Designing a minibinder for a cyclic nucleotide-binding domain-containing protein

The target is a cyclic nucleotide-binding domain-containing protein from Actinomycetota.

Target sequence: MTKFVDEVANIPLFSACSKKDLQRLSRAADELSISAGTDLTVEGTIGREAFVLLSGRAAVLKAGVKVATLGPGDHFGELSLLDGGLRTATVTATTDLTVLVLSKPAFNGVLDEIPTLAHKLLVSVAHRLRESEQSLNH

Starting binder: QLPPFNIDQISPRTRRTMIRTAREDGEIAPIFAELLEEAARVASSPEAREEEGLRLLLTLVERHSV

Predicted structure:
Amino acid sequence: MTKFVDEVANIPLFSACSKKDLQRLSRAADELSISAGTDLTVEGTIGREAFVLLSGRAAVLKAGVKVATLGPGDHFGELSLLDGGLRTATVTATTDLTVLVLSKPAFNGVLDEIPTLAHKLLVSVAHRLRESEQSLNH
Amino acid sequence: QLPPFNIDQISPRTRRTMIRTAREDGEIAPIFAELLEEAARVASSPEAREEEGLRLLLTLVERHSV
């Protein structure tokens, strides 16, 4: 509990979570180490997990083209869990990583039980829309 | 390639929180207001309008997350 809280307290997605919320999250999430070169998601496959990057860097590829770099505090894989659809991108570790991993049932459970997390998730994903620039002008 | 976003996979409680967020957040609310106007063309009730607005928002997010 204390190590988990200290580790994640500064991540924007969790920044409005109470200590009780973080304790709930700690029971739902696994922390994993991932070697450089590993694909965490593969475009066009069924998604089973959502991820939060704790350390290291990863690349986002669409149709084989790198379109973004992820770093500590970024999350990914959640949209395919929200709609039950396929992964929309491949995310590949470019360094060794540490990640938090939530299974689909765990992810849905924490969203139901932690309203501040559902709020922060929507804000975070909507900011990506603003950064893309294309949708807001049309 | 992407199919329409299926908000039915999101629990009713989480959908209500997301709708409230979309209506109240300073950066999202203007976009969501436009999507609610679009949703009104197909939605038969105020509640259905808000859910269609959320579906449209998440569709845009998914298509433009790069």

All structures and binding outcomes here are computed predictions, not measurements.

1. The first trial changes Met18 to Arg in the starting binder, our initial template. Met18, in helix 1, rests against the target's Leu82 and Leu122. In simulations, the variant is predicted to bind far less favorably than the template. No reliable pose emerges, probably because a charge is costly to bury among leucines.

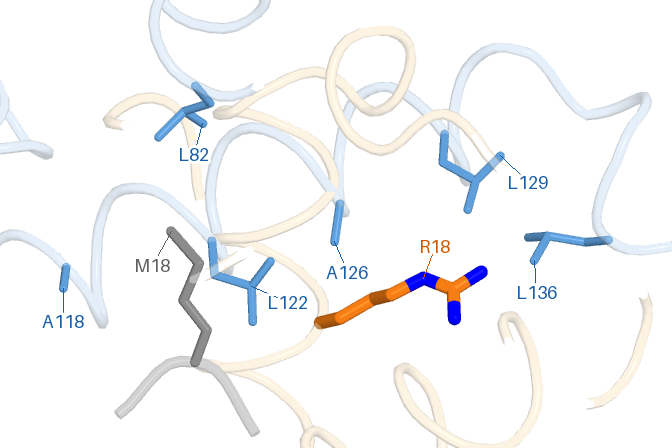
Met18 to Arg overlaid on the template's pose, with the old side chain gray, the new one orange, and target residues including Leu82 and Leu122 blue. Only one of the repeated predictions is pictured each time, with dashes for its possible hydrogen bonds; the text follows the consensus of the predictions, so the two can differ.

2. Leu2 to Phe and Phe5 to Leu swap two residues in the binder's opening loop. Leu2 touches target Thr88, and Phe5 touches target Leu82 and Asp83. Predicted binding is much weaker than the template's. The binder cannot be placed with confidence; losing the ring at position 5 may matter, but either change could be responsible.

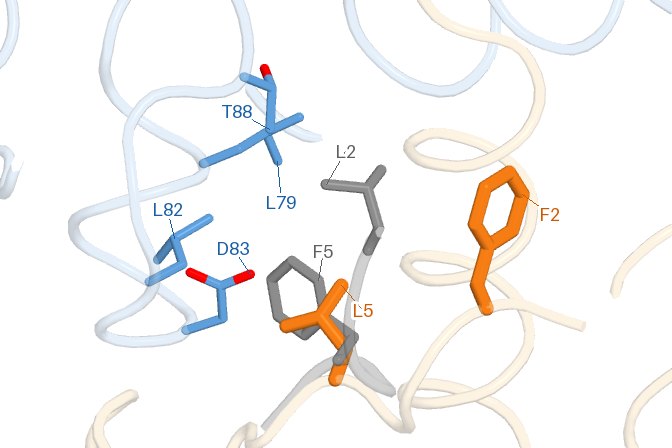
Leu2 to Phe and Phe5 to Leu, near target Leu82, Asp83 and Thr88.

3. Gln9 to Met comes with Met18 to Leu. Loop residue Gln9 touches target Asp83 and hydrogen-bonds to Lys104, while Met18 meets target Leu82 and Leu122. Should these changes be adopted, the target is expected to be held far more weakly. Met9 loses the hydrogen bond and Leu18 trades Leu82 for Ala118, and either loss could contribute.

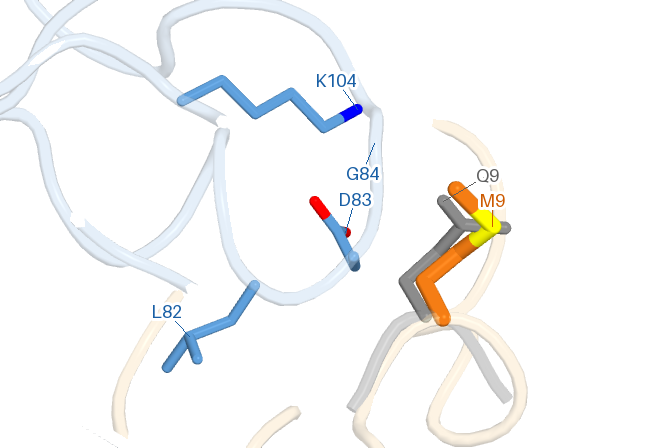
Gln9 to Met, near target Asp83 and Lys104.

4. Leu2 to Gln is paired with Val61 to Leu. Leu2 lies against target Thr88, and Val61, in helix 3, against target Leu79, Val125 and Leu129. The modelled association is favored over the template's, so this variant becomes the template. Gln2 makes no lasting contact, while Leu61 covers Val125, Ala126 and Leu129 on one target helix. A better hydrophobic fit is plausible, though neither change is tested alone.

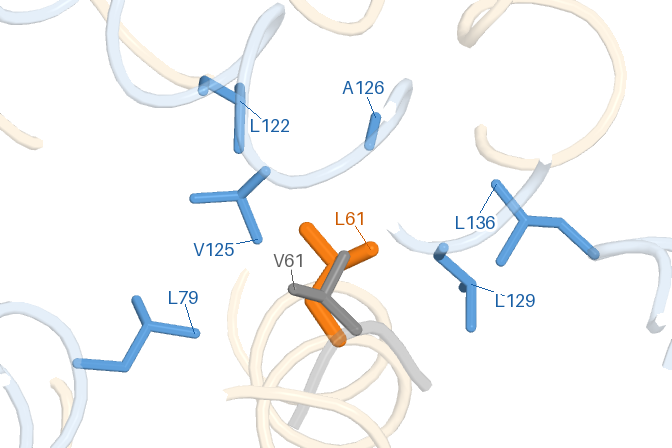
Val61 to Leu, near target Val125, Ala126 and Leu129.

5. Phe5 to Lys and Ser11 to Arg add positive charges to the opening loop. Phe5 sits on target Leu82 and Asp83, and Ser11 hydrogen-bonds to target Asp112. For predicted binding, the pair is very harmful. Arg11 forms a salt bridge with Asp112, but Lys5 only grazes Asp83, suggesting that the new charge pair cannot repay the lost packing.

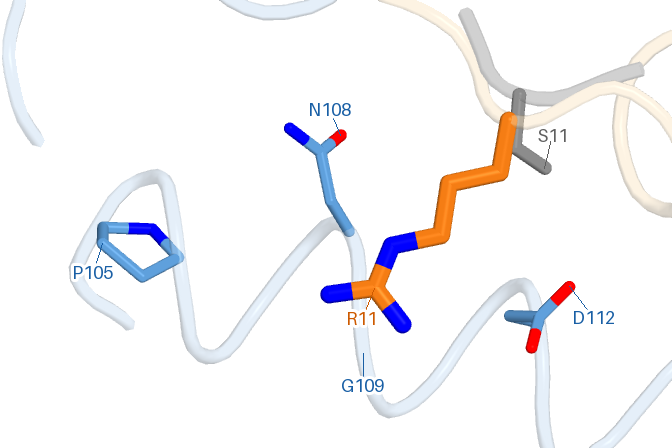
Ser11 to Arg, near target Asn108 and Asp112.

6. Glu27 to Asp shortens a side chain in the loop after helix 1, where Glu27 currently leans on target Arg130. The variant is predicted to bind more favorably and becomes the template. Asp27 forms a salt bridge with Arg130 and a hydrogen bond to target His127, both of which Glu27 made in the starting binder. In this background, the shorter chain seems to position the carboxylate better.

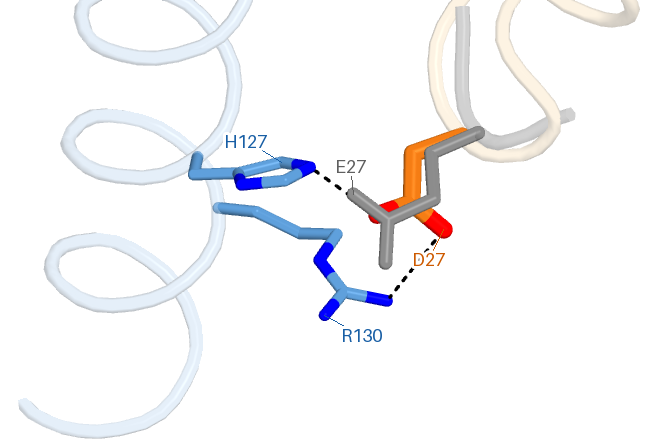
Glu27 to Asp, near target His127 and Arg130.

7. Gln9 to Arg joins Thr21 to Val. Gln9 hydrogen-bonds to target Lys104; Thr21, in helix 1, hydrogen-bonds to target His119 and touches Leu122. Computed binding is far weaker than the template's. Arg9 brings a positive charge close to Lys104, and Val21 keeps its packing but has no hydroxyl for His119. Repulsion and lost hydrogen bonds may both count.

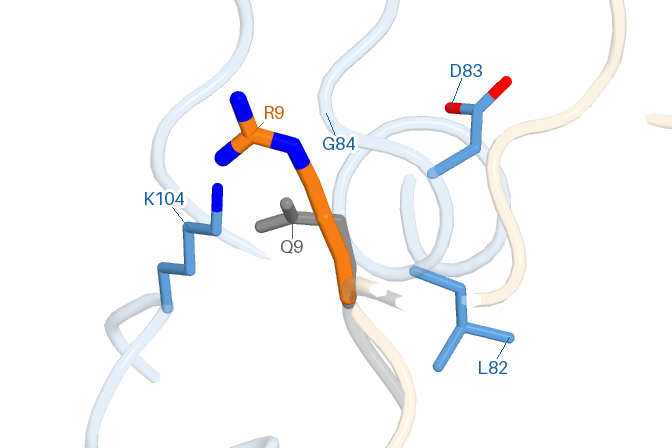
Gln9 to Arg, near target Asp83 and Lys104.

8. Met18 to Tyr accompanies His64 to Gln. Met18 now touches only Leu122 on the target, and His64, in helix 3, touches target Leu129. With these changes, the target is predicted to be held much more loosely. Tyr18 adds target Ala118 and Gln64 hydrogen-bonds to target Ser132, but the binder shifts and loses hydrogen bonds to target Asp83 and Ser80, which may outweigh the gains.

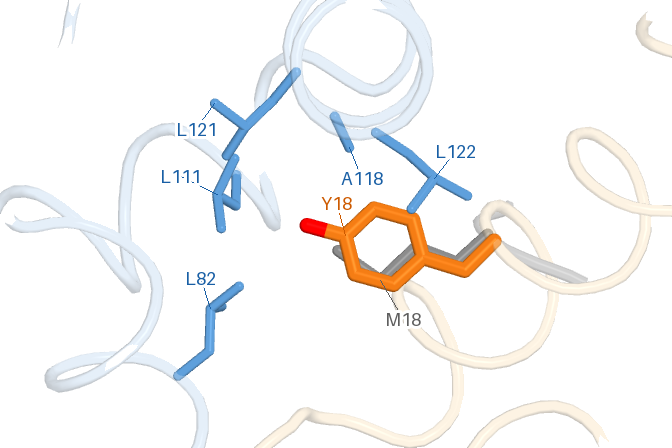
Met18 to Tyr, near target Leu82, Ala118 and Leu122.

9. Met18 to Tyr is now tried alone, at the same contact with target Leu122. The modelled association is strongly disfavored relative to the template, so tyrosine is enough to cause a large drop. It touches target Ala118 and Leu122, while binder Asn6 again loses its backbone hydrogen bond to Asp83. The ring's hydroxyl may fit poorly in these nonpolar surroundings.

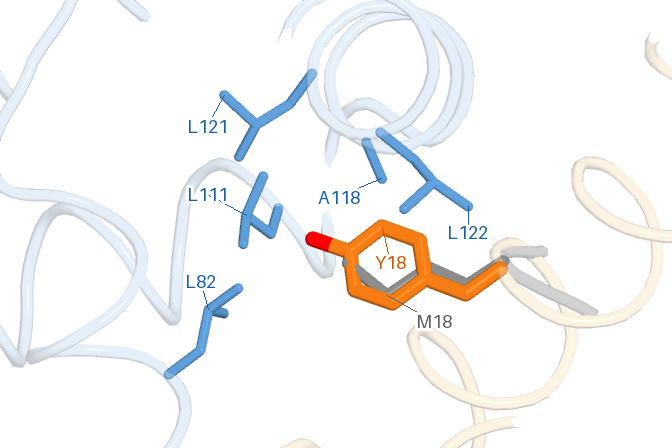
Met18 to Tyr, near target Leu111, Ala118 and Leu122.

10. Gln9 to Tyr and Met18 to Asp replace the partners of target Lys104 and Leu122, respectively. The computed effect on binding is severely harmful. No trustworthy pose results, so contacts offer no explanation, although a carboxylate facing a hydrophobic patch is a likely liability.

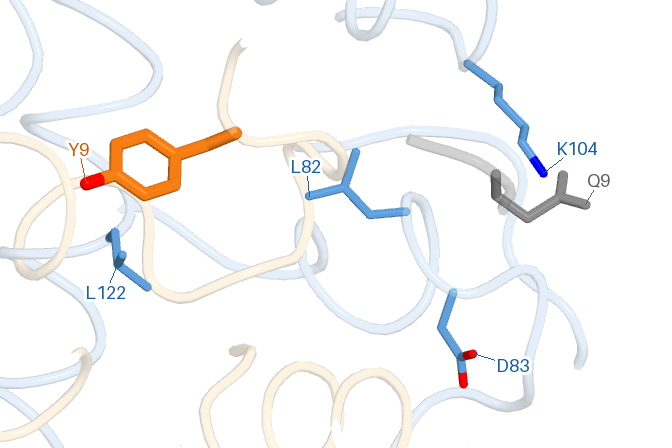
Gln9 to Tyr overlaid on the template's pose, near target Asp83 and Lys104.

11. Pro4 to Asn comes with Asp27 to Glu. Loop residue Pro4 just brushes target Asp83, while Asp27 engages target His127 and Arg130. This variant is expected to bind less favorably than the template. Asn4 stays marginal, and Glu27 hardly meets either partner. Together with trial 6, this suggests that side-chain length matters at position 27.

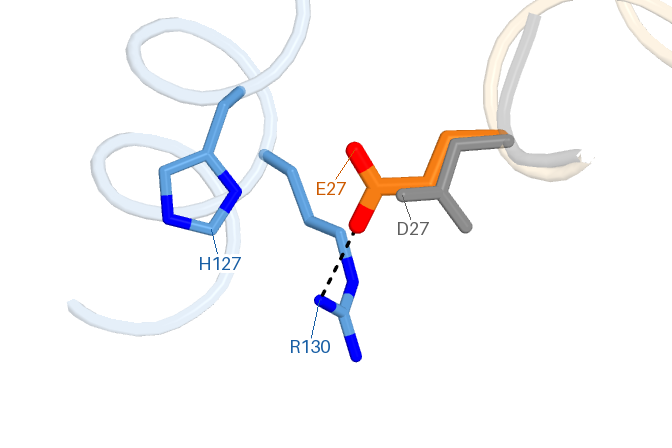
Asp27 to Glu, near target His127 and Arg130.

12. Asn6 to Leu is combined with Met18 to Val. The loop backbone at Asn6 hydrogen-bonds to target Asp83, and Met18 contacts target Leu122. The variant is predicted to bind much less strongly. Its placement is uncertain; short, branched valine may underfill the site and suit the helix poorly, but its effect cannot be separated from that of Leu6.

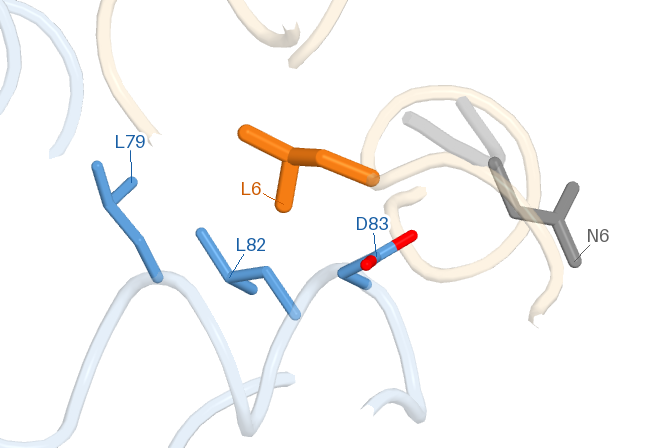
Asn6 to Leu overlaid on the template's pose, near target Leu82 and Asp83.

13. Asp25 to Leu alters a loop residue that only skims target Val123. Should it be adopted, the expected hold on the target is far weaker. The model finds no convincing pose, and so slight a contact does not explain the drop. Perhaps Asp25 helps shape the loop carrying Asp27.

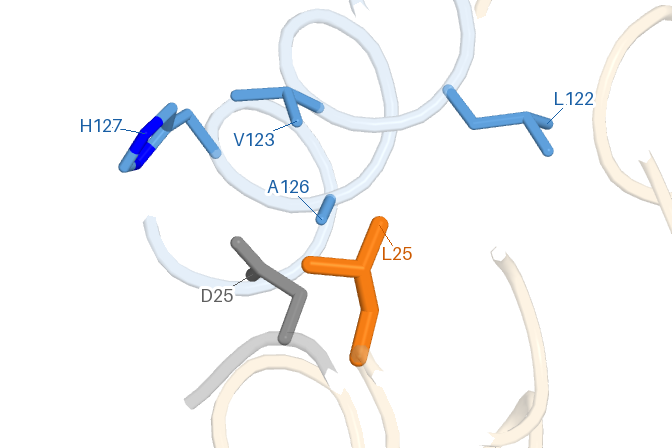
Asp25 to Leu, near target Val123 and His127.

14. Ile10 to Val accompanies Leu61 to Asn. Loop residue Ile10 lightly touches target Leu82, while Leu61 lies across target Val125, Ala126 and Leu129. The predicted association is heavily disfavored relative to the template. Without a dependable structure the cause is uncertain, but a polar amide on that greasy surface is the likelier one.

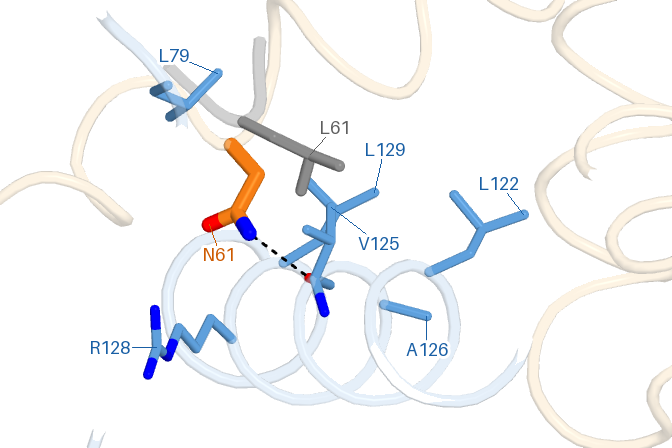
Leu61 to Asn, near target Val125, Ala126 and Leu129.

15. Thr14 to Arg and Thr17 to Tyr enlarge two helix 1 residues. Thr14 meets target Leu111, and Thr17 meets target Ala118 and His119. For modelled binding, the pair is highly damaging. No clear binding arrangement appears, possibly because these side chains are too bulky to fit between the helices.

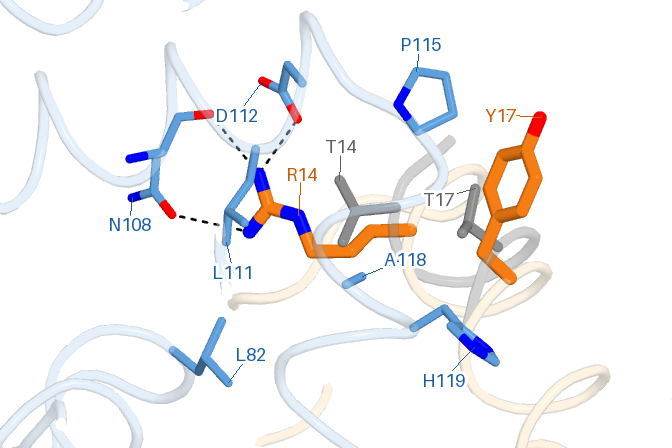
Thr14 to Arg and Thr17 to Tyr, near target Leu111, Ala118 and His119.

16. Arg63 to Ala trims a helix 3 residue that scarcely reaches target Lys62. The variant is predicted to bind about as favorably as the template, which stays unchanged. Ala63 hydrogen-bonds to Lys62 through its backbone, and the arginine side chain appears dispensable.

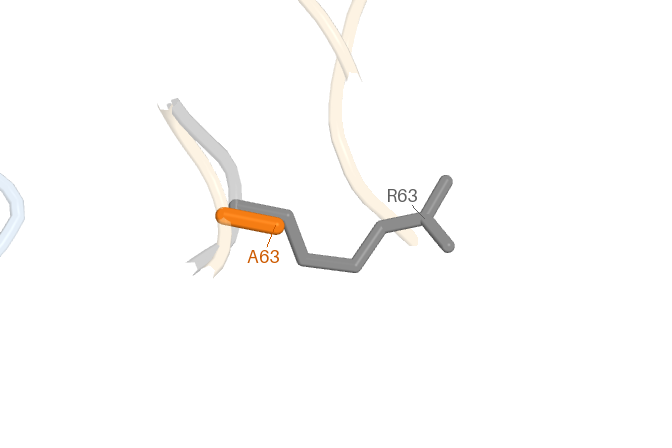
Arg63 to Ala, with no target residue close enough to draw.

17. Asn6 to Asp is paired with Thr21 to Val. The Asn6 backbone hydrogen-bonds to target Asp83, and Thr21 to target His119. Predicted binding is far weaker than the template's. Both bonds disappear, and Asp6 sits near another acid. As in trial 7, Val21 comes with lost packing at binder Thr17 and Leu57, hinting that the threonine hydroxyl helps seat the binder.

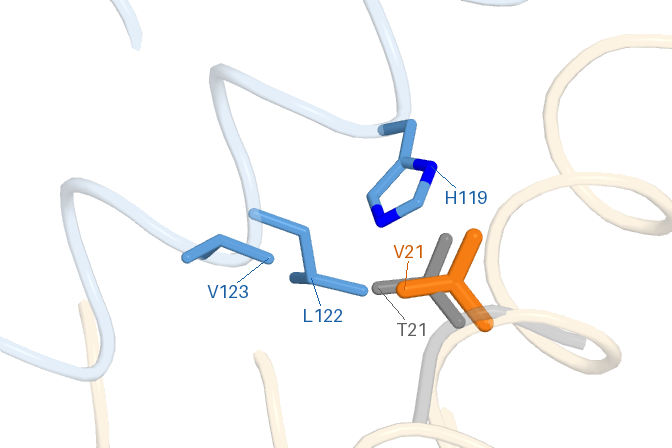
Thr21 to Val, near target His119 and Leu122.

18. Met18 to Phe joins Glu62 to Arg. Met18 touches target Leu122; Glu62, in helix 3, touches target Leu79, hydrogen-bonds to the Ser80 backbone and lies against the similarly charged Asp83. The computed association is favored over the template's, and both changes are kept. Phe18 spans target Leu82, Ala118 and Leu122, while Arg62 forms a salt bridge with Asp83. Fuller packing and relief of repulsion could each help, but their shares are unknown.

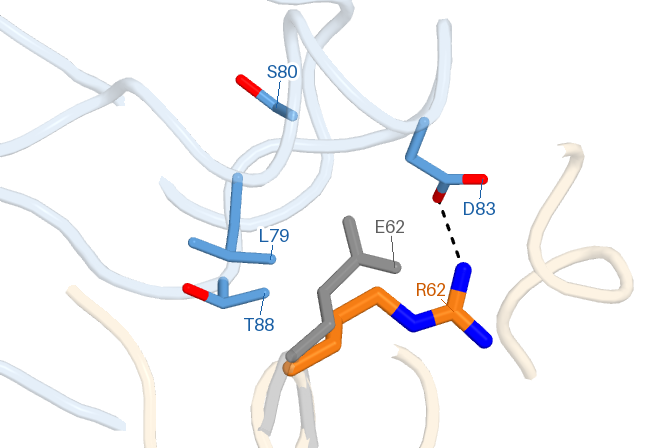
Glu62 to Arg, near target Leu79, Ser80 and Asp83.

The best design carries Leu2 to Gln, Met18 to Phe, Glu27 to Asp, Val61 to Leu and Glu62 to Arg. It is predicted to bind far better than the starting binder, with a confidently modelled interface.

Final binder: QQPPFNIDQISPRTRRTFIRTAREDGDIAPIFAELLEEAARVASSPEAREEEGLRLLLTLLRRHSV

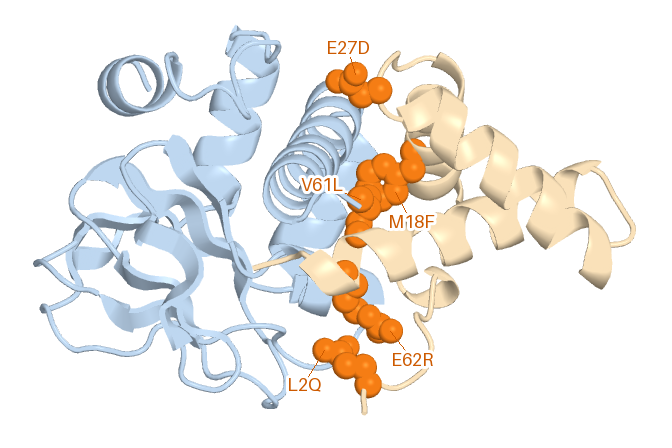
The final complex, with the target pale blue, the binder pale orange and the changed side chains as orange spheres.

The predictions favor a binder with nonpolar side chains over the target's hydrophobic surface: Phe5 on target Leu79 and Leu82, Phe18 on Leu82, Ala118 and Leu122, and Leu61 on Val125, Ala126 and Leu129. Position 18 is particularly selective, since Phe appears in the best design while Tyr, only a hydroxyl larger, fares very poorly.

Around that core, they favor closely matched polar partners: a short acid at binder position 27 for target Arg130, a positive residue at 62 for target Asp83, and hydrogen bonds from Gln9, Ser11 and Thr21 to target Lys104, Asp112 and His119, respectively. They also favor keeping Asn6 and Asp25 in the binder's loops, while position 63 tolerates alanine.

The choices they disfavor are charge or tyrosine at binder position 18, polar replacements at 5 and 61, positive charge at 9, and bulk at 14 and 17. The evidence is most direct at positions 18, 25, 27 and 63, where changes are tested singly; the rest is inferred from pairs.